# Designing a nanobody against an Lrp-like regulator

Our target was a putative Lrp-like transcriptional regulator from Snodgrassella.

Target sequence: MIERFTVAEHYPSEQFITIYMDNSRFAEFEQLVSSFAAVQAIYKITGDGCYFIHASFAVQELEQFLQQITLYARYKVNHSLRKVL

Starting nanobody, numbered sequentially: QVQLQESGGGLVQPGGSLRLSCAASGSDIRLFLMGWYRQTPGNQRELVATITGSGRINYADSLKGRFTISRENAENTVYLQMNSLKPEDTAIYYCKYVDRYGDTALIGYWGQGTQVTVSS

Predicted starting complex, target first:
Amino acid sequence: MIERFTVAEHYPSEQFITIYMDNSRFAEFEQLVSSFAAVQAIYKITGDGCYFIHASFAVQELEQFLQQITLYARYKVNHSLRKVL
Amino acid sequence: QVQLQESGGGLVQPGGSLRLSCAASGSDIRLFLMGWYRQTPGNQRELVATITGSGRINYADSLKGRFTISRENAENTVYLQMNSLKPEDTAIYYCKYVDRYGDTALIGYWGQGTQVTVSS
Repeated sequence: MIERFTVAEHYPSEQFITIYMDNSRFAEFEQLVSSFAAVQAIYKITGDGCYFIHASFAVQELEQFLQQITLYARYKVNHSLRKVL
Repeated sequence: QVQLQESGGGLVQPGGSLRLSCAASGSDIRLFLMGWYRQTPGNQRELVATITGSGRINYADSLKGRFTISRENAENTVYLQMNSLKPEDTAIYYCKYVDRYGDTALIGYWGQGTQVTVSS
């Protein structure tokens, strides 16, 4: 149990969100994402996906964020387990 | 690197007004968005208002009409005019600056925060 992590109690909760745009409203999307307090950075990326978002949402806040971005994109959310560096 | 200086907070009576300012300084400032957020103990930071480099403004719905964001073009300074203040507006107000870093990233920076207290 010592080596098991919970999102809320032992480490900062962070998310890494890959964005797959469904339309061409890129500037509107970037403005929307940048307006959320918990968003630390958003990157345009190569490869599979259009953007990569680094954020630190609380649980309810993440749900609200995801509901708003569905107008623009599909997404994949990875939660941090442990910050290595 | 970007540094943010907030000012203008303090104690005010209900119905009063305050004007917050936030100045961004540093090398190679490429403004994408600046704004104000507020936080009460035990809660998440919530949006108050933002303004983009092109002047596009967004407010939290509940605050529209009482609060006005504006930007001083030549100085990378934003202001928040807060009118008709209520006790529930009591919070730490944070400035956020979103820098346009090349074509690859938008990166957010936070100020230290300024306390606003609305109390009789």

Every structure and binding outcome here was predicted by computer, not measured.

## Alanine in place of Gly108

We began in the binder's CDR3, with alanine in place of Gly108. The starting design had no reliable placement on the target, so we could assign the glycine no contacts.

The modelled interaction got stronger, giving us our best design so far. Ala108 packed against the target's Gln40, and their backbones hydrogen-bonded. Alanine is less flexible than glycine and probably helped CDR3 settle along this strand.

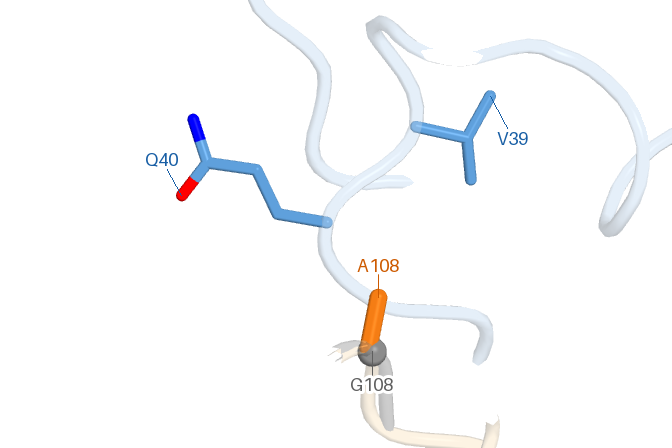
Alanine in place of Gly108 near target Val39 and Gln40, with the old side chain gray, the new orange and the target blue. These views use one predicted model apiece and draw its polar contacts as dashes; the discussion ignores those that don't recur across predictions.

## Glycine in place of Ile29, threonine in place of Arg56

The binder's Ile29, in CDR1, had no lasting contact, while Arg56, in CDR2, just grazed the target's Gln31.

Predicted binding was stronger, and we kept both mutations. The replacements touched no more than the originals, but the binder's Ile107 now rested on target Ala41. Any benefit was probably indirect.

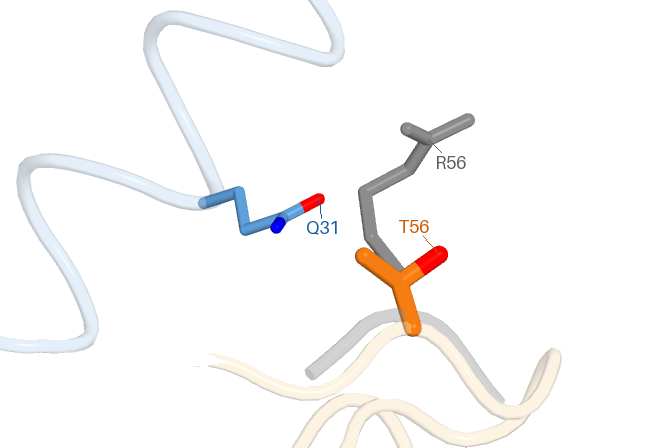
Threonine in place of Arg56, beside target Gln31.

## Arginine in place of Thr52, asparagine in place of Val98, leucine in place of Asp103, phenylalanine in place of Leu106

What had these binder residues been doing? Thr52 lay against the target's Gln31, Val98 lay against Ser34, and Asp103 brushed Lys44. Leu106 packed on target Glu30 and Ile42, with backbone hydrogen bonding to the latter.

This candidate was predicted to bind far worse, and we dropped it. It had no reliable placement. Larger side chains at 52 and 106 may have crowded the interface, though we could not separate the mutations.

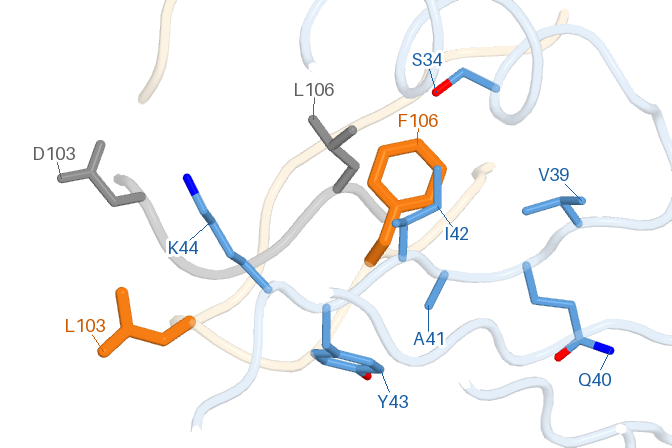
Phenylalanine in place of Leu106 and leucine in place of Asp103, overlaid on the earlier pose near target Ser34 and Val39 through Lys44.

## Asparagine in place of Asp103, isoleucine in place of Thr104, phenylalanine in place of Leu106, lysine in place of Ala108

Here we stayed within CDR3. The binder's Asp103 skimmed target Lys44, while Thr104, Leu106 and Ala108 paired their backbones with target Lys44, Ile42 and Gln40, respectively.

Together, the mutations were expected to reduce affinity sharply, and none was kept. No dependable binding arrangement emerged, perhaps because the added bulk disturbed that strand pairing.

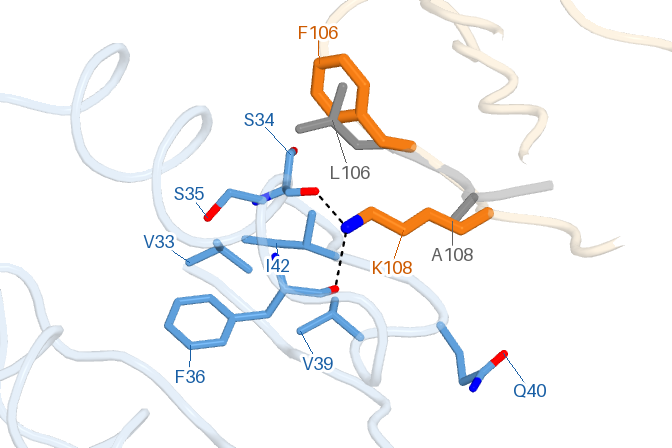
Phenylalanine in place of Leu106 and lysine in place of Ala108, near target Ser34, Phe36, Gln40 and Ile42.

## Methionine in place of Leu33

Over in CDR1, the binder's Leu33 only just reached Gln31 and Ser34 on the target's helix.

Methionine was predicted to be advantageous, so it joined the best design so far. It packed properly against both residues, probably because its longer, unbranched side chain could close the gap.

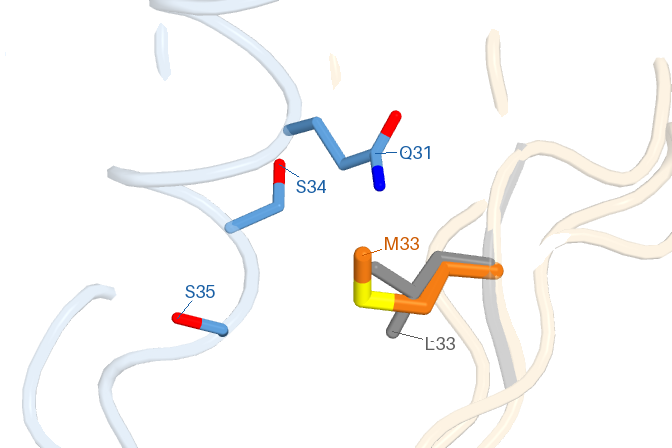
Methionine in place of Leu33, beside target Gln31, Ser34 and Ser35.

## Tyrosine in place of Phe32, aspartate in place of Ser54

Next door, the binder's Phe32 sat against target Glu30, Gln31 and Ser34. Ser54, in CDR2, made no consistent contact.

Predicted binding stayed about the same, and we left the pair behind. Tyr32 preserved the packing and hydrogen-bonded to the backbone of target Gln31, while Asp54 found no partner. The binder's Val98 lost its packing on target Ser34, possibly cancelling the gain.

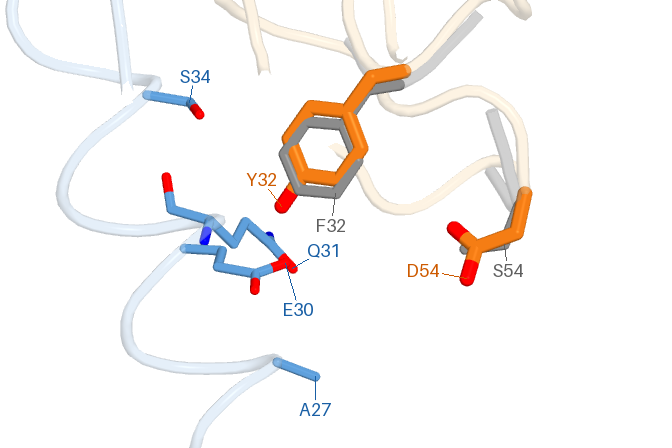
Tyrosine in place of Phe32 and aspartate in place of Ser54, with target Ala27, Glu30, Gln31 and Ser34.

## Isoleucine in place of Phe32, leucine in place of Arg100, valine in place of Ile107, asparagine in place of Ala108

The binder's Phe32 covered the target helix, and Arg100 formed a salt bridge with Glu30 there. Ile107 rested on target Ala41 and Tyr43, and Ala108 paired with Gln40.

The modelled interaction got much weaker, so we moved on without these mutations. The candidate could not be placed reliably. Losing both the aromatic ring and the salt bridge was a plausible cause, although neither was tested alone.

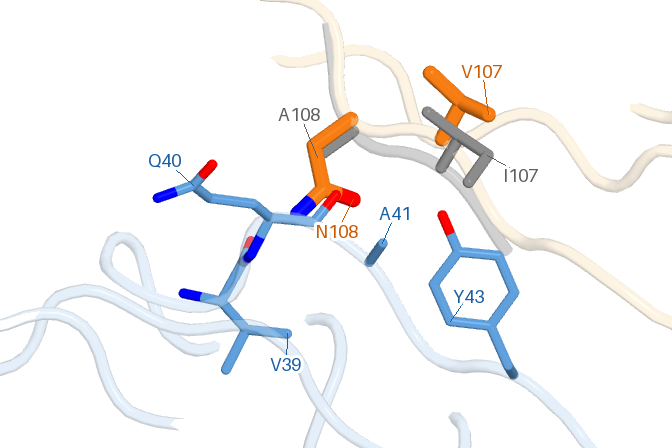
Asparagine in place of Ala108 and valine in place of Ile107, overlaid on the earlier pose near target Val39, Gln40, Ala41 and Tyr43.

## Isoleucine in place of Leu31, tyrosine in place of Phe32, serine in place of Gly53, isoleucine in place of Asp99

Of these binder residues, only Phe32 consistently touched the target, at Glu30, Gln31 and Ser34.

This candidate was predicted to bind better and became the best design so far. Tyr32 hydrogen-bonded to the backbone of target Gln31 and packed on Gln31 and Ser34, though no longer on Glu30. The other replacements made no lasting contact. Since tyrosine had brought no net gain in its earlier pairing, they may have helped by shaping the loops.

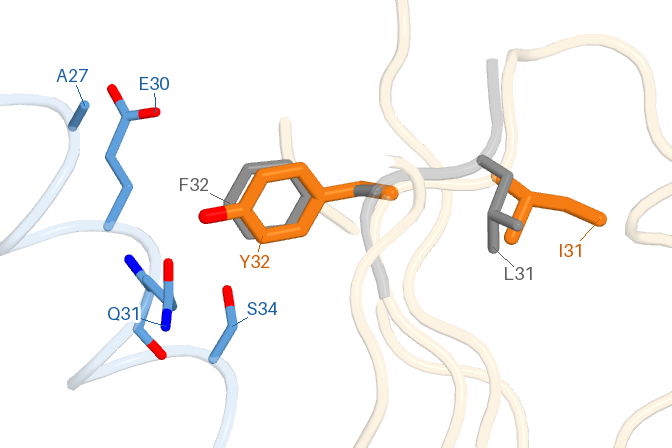
Tyrosine in place of Phe32 and isoleucine in place of Leu31, near target Ala27, Glu30, Gln31 and Ser34.

## Arginine in place of Tyr32, proline in place of Thr52

Both binder residues leaned on the target's Gln31, and Tyr32 also bonded to its backbone and covered Ser34.

The pair was predicted to be severely damaging and was discarded. Arg32 bonded to the backbone of target Ala27 instead, giving up the tyrosine's contacts. Pro52 still touched target Gln31, but the binder's Met33 lost that contact and gained Ser35. A flexible arginine was probably a poor substitute for a flat ring, though proline may have contributed.

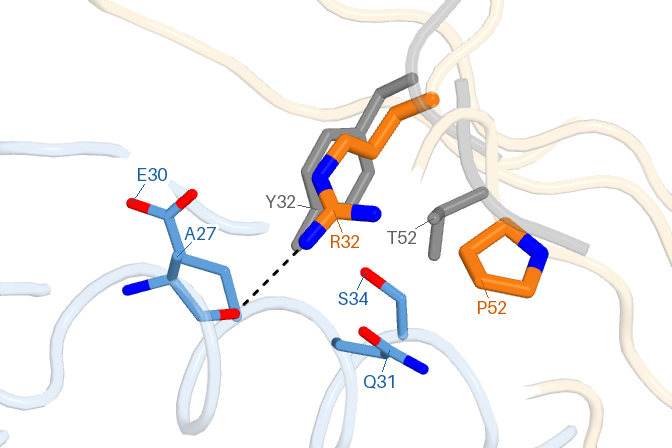
Arginine in place of Tyr32 and proline in place of Thr52, near target Ala27, Glu30, Gln31 and Ser34.

## Isoleucine in place of Val98 and of Leu106

The binder's Val98 touched target Ser34, and Leu106 bridged Glu30 on the helix and Ile42 on the strand.

Conservative as the mutations were, predicted binding was far weaker, and we kept neither. No convincing complex formed. Isoleucine branches closer to the backbone than leucine and is larger than valine, so either site may have fitted badly.

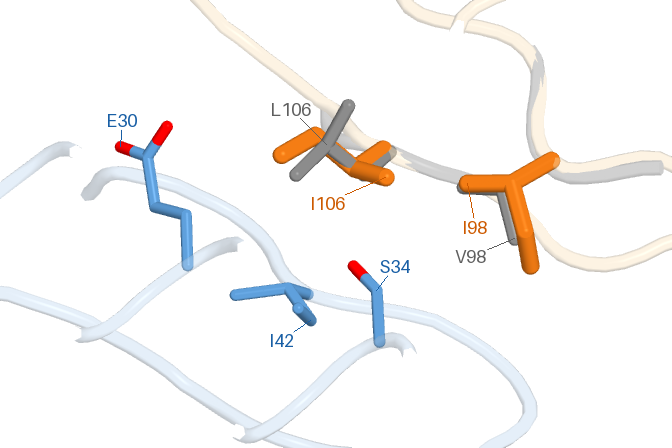
Isoleucine in place of Leu106 and Val98, near target Glu30, Ser34 and Ile42.

## Phenylalanine in place of Lys96, isoleucine in place of Leu106

The binder's Lys96, in CDR3, hydrogen-bonded to the backbone of target Ser34 and Phe36, where the helix ends. Leu106 still lay on target Glu30 and Ile42.

We set this candidate aside, as it was predicted to bind much worse. Its placement was unreliable. Phenylalanine's side chain cannot donate hydrogen bonds, but the recurring isoleucine was equally suspect.

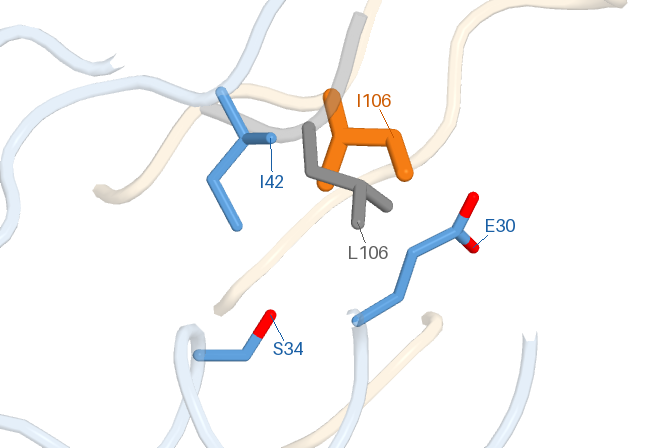
Isoleucine in place of Leu106, overlaid on the earlier pose near target Glu30, Ser34 and Ile42.

## Alanine in place of Tyr32 and of Leu106

Between them, these binder residues covered the target's Glu30, Gln31, Ser34 and Ile42.

Trimming both was expected to reduce affinity greatly, so the originals stayed. The candidate had no dependable position on the target, probably because methyl groups left too much space unfilled.

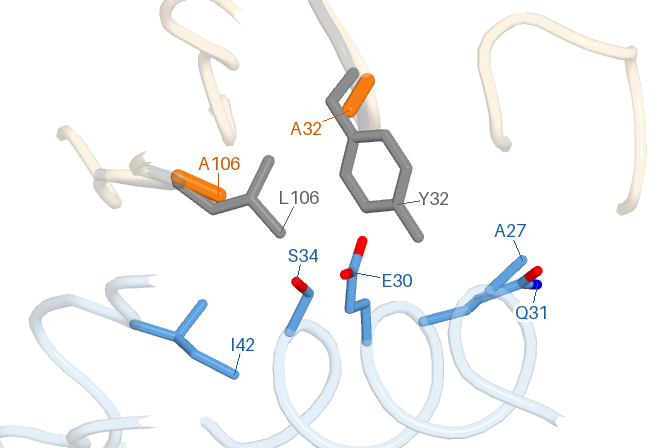
Alanine in place of Leu106 and Tyr32, near target Ala27, Glu30, Gln31, Ser34 and Ile42.

## Tyrosine in place of Ile107

The binder's Ile107 lay across Ala41 and Tyr43 on the target's strand.

Predicted binding was weaker, and we retained isoleucine. Tyr107 kept that packing and even hydrogen-bonded to target Tyr43, but the binder's Leu106 came away from target Glu30. In this setting, the ring may have displaced its neighbor.

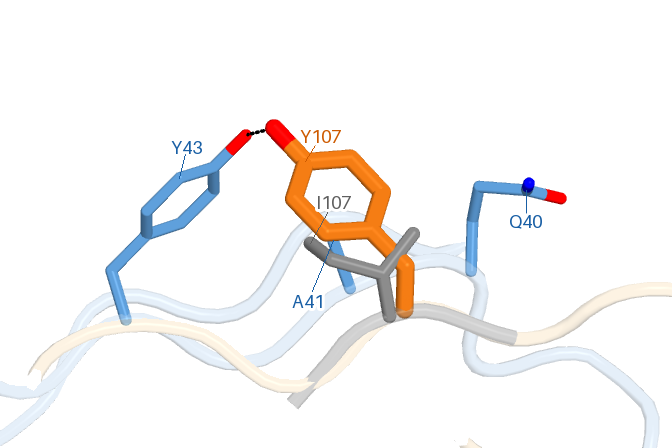
Tyrosine in place of Ile107, beside target Gln40, Ala41 and Tyr43.

## Aspartate in place of Thr56, arginine in place of Lys96, leucine in place of Ala105, tyrosine in place of Ile107

The binder's Thr56 grazed target Gln31, and Lys96 bonded to the backbone of Ser34 and Phe36. Ala105 and Ile107 both touched target Tyr43, with Ile107 also on Ala41.

This combination was expected to enhance affinity, and we carried it forward. Arg96 extended the backbone bonding to target Val39, as suits its broad, donor-rich tip. Leu105 packed on target Tyr43, Tyr107 now lay on Gln40 and Ala41, and Asp56 still only grazed Gln31. The binder's Met33 also reached target Ser35, and Ala108 gained further hydrogen bonding to Gln40. No single mutation could take the credit, but tyrosine's effect apparently depended on its company.

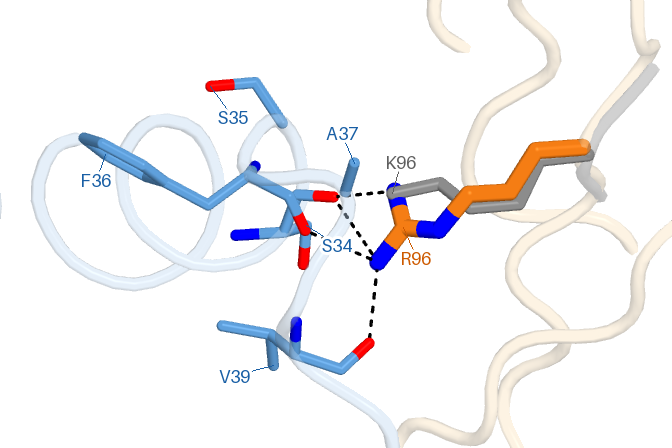
Arginine in place of Lys96, near target Ser34, Ser35, Phe36, Ala37 and Val39.

## Proline in place of Asp56

Back in CDR2, the binder's Asp56 had only a glancing contact with target Gln31.

Proline was predicted to be tolerated, with little change, and aspartate stayed. Pro56 touched just as lightly, while the binder's Thr52 lost its packing on target Gln31. This peripheral position seemed undemanding.

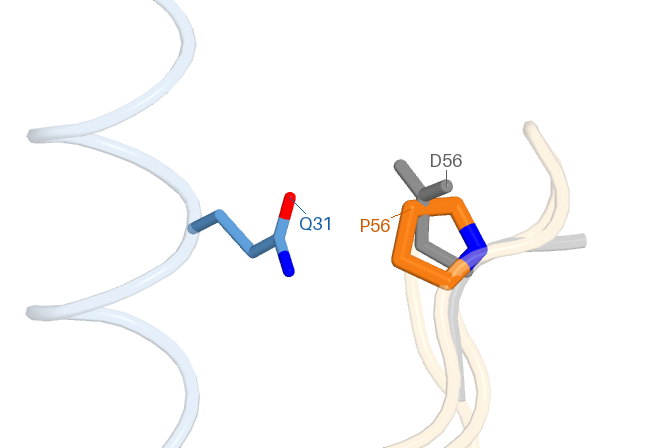
Proline in place of Asp56, beside target Gln31.

## Lysine in place of Thr104, proline in place of Ala108

These binder residues held opposite ends of the strand pairing, Thr104 with target Lys44 and Ala108 with Gln40.

The modelled interaction got far weaker, and we rejected the pair. Lys104 kept its backbone bond. Pro108 still touched target Gln40 but no longer hydrogen-bonded to it, and the binder's Tyr107 lost its packing there. Proline, which lacks a backbone amide hydrogen, was the likelier cause.

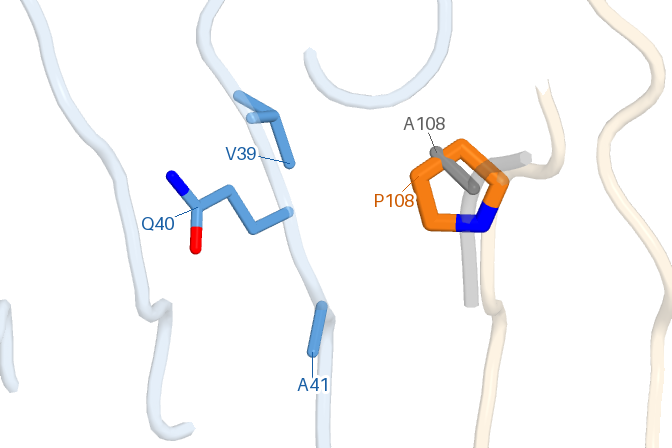
Proline in place of Ala108, beside target Val39, Gln40 and Ala41.

## What this target wanted

The best design overall was the candidate that introduced Asp56, Arg96, Leu105 and Tyr107. It was predicted to bind far better than the start, with a confidently modelled interface.

Its sequence: QVQLQESGGGLVQPGGSLRLSCAASGSDGRIYMMGWYRQTPGNQRELVATITSSGDINYADSLKGRFTISRENAENTVYLQMNSLKPEDTAIYYCRYVIRYGDTLLYAYWGQGTQVTVSS

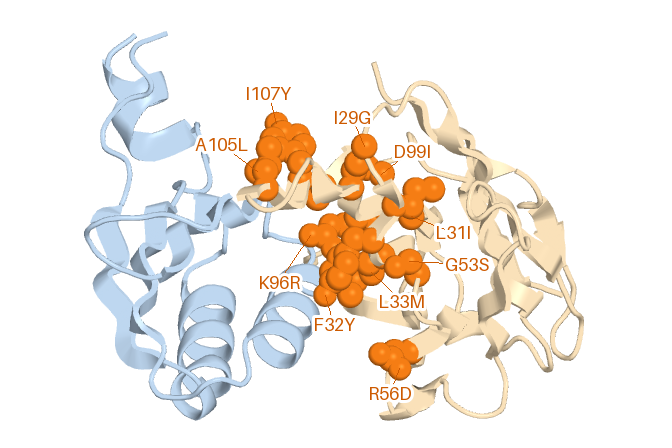
The whole final complex, with the target pale blue, the binder pale orange and side chains differing from the start as orange spheres.

So what did the predictions favor? First, a CDR3 that paired with the target's strand, through the backbones of binder positions 104, 106 and 108. They favored small alanine at 108, leucine at 106 bridging helix and strand, and leucine at 105 on target Tyr43. Tyrosine at 107 was favored only alongside other mutations.

Along the target's helix, they favored an aromatic ring at binder position 32, flexible methionine at 33 and a positively charged hydrogen-bond donor at 96. The binder's Thr52 and Val98 added packing, and Arg100 paired with target Glu30. Its framework residues Tyr37, Gln44 and Trp110 also touched the target but were never varied.

The predictions argued against proline at binder position 108, removing the ring at 32 and replacing Leu106, although each warning came from combined mutations. They also cautioned against adding a hydrogen bond at the expense of neighboring packing.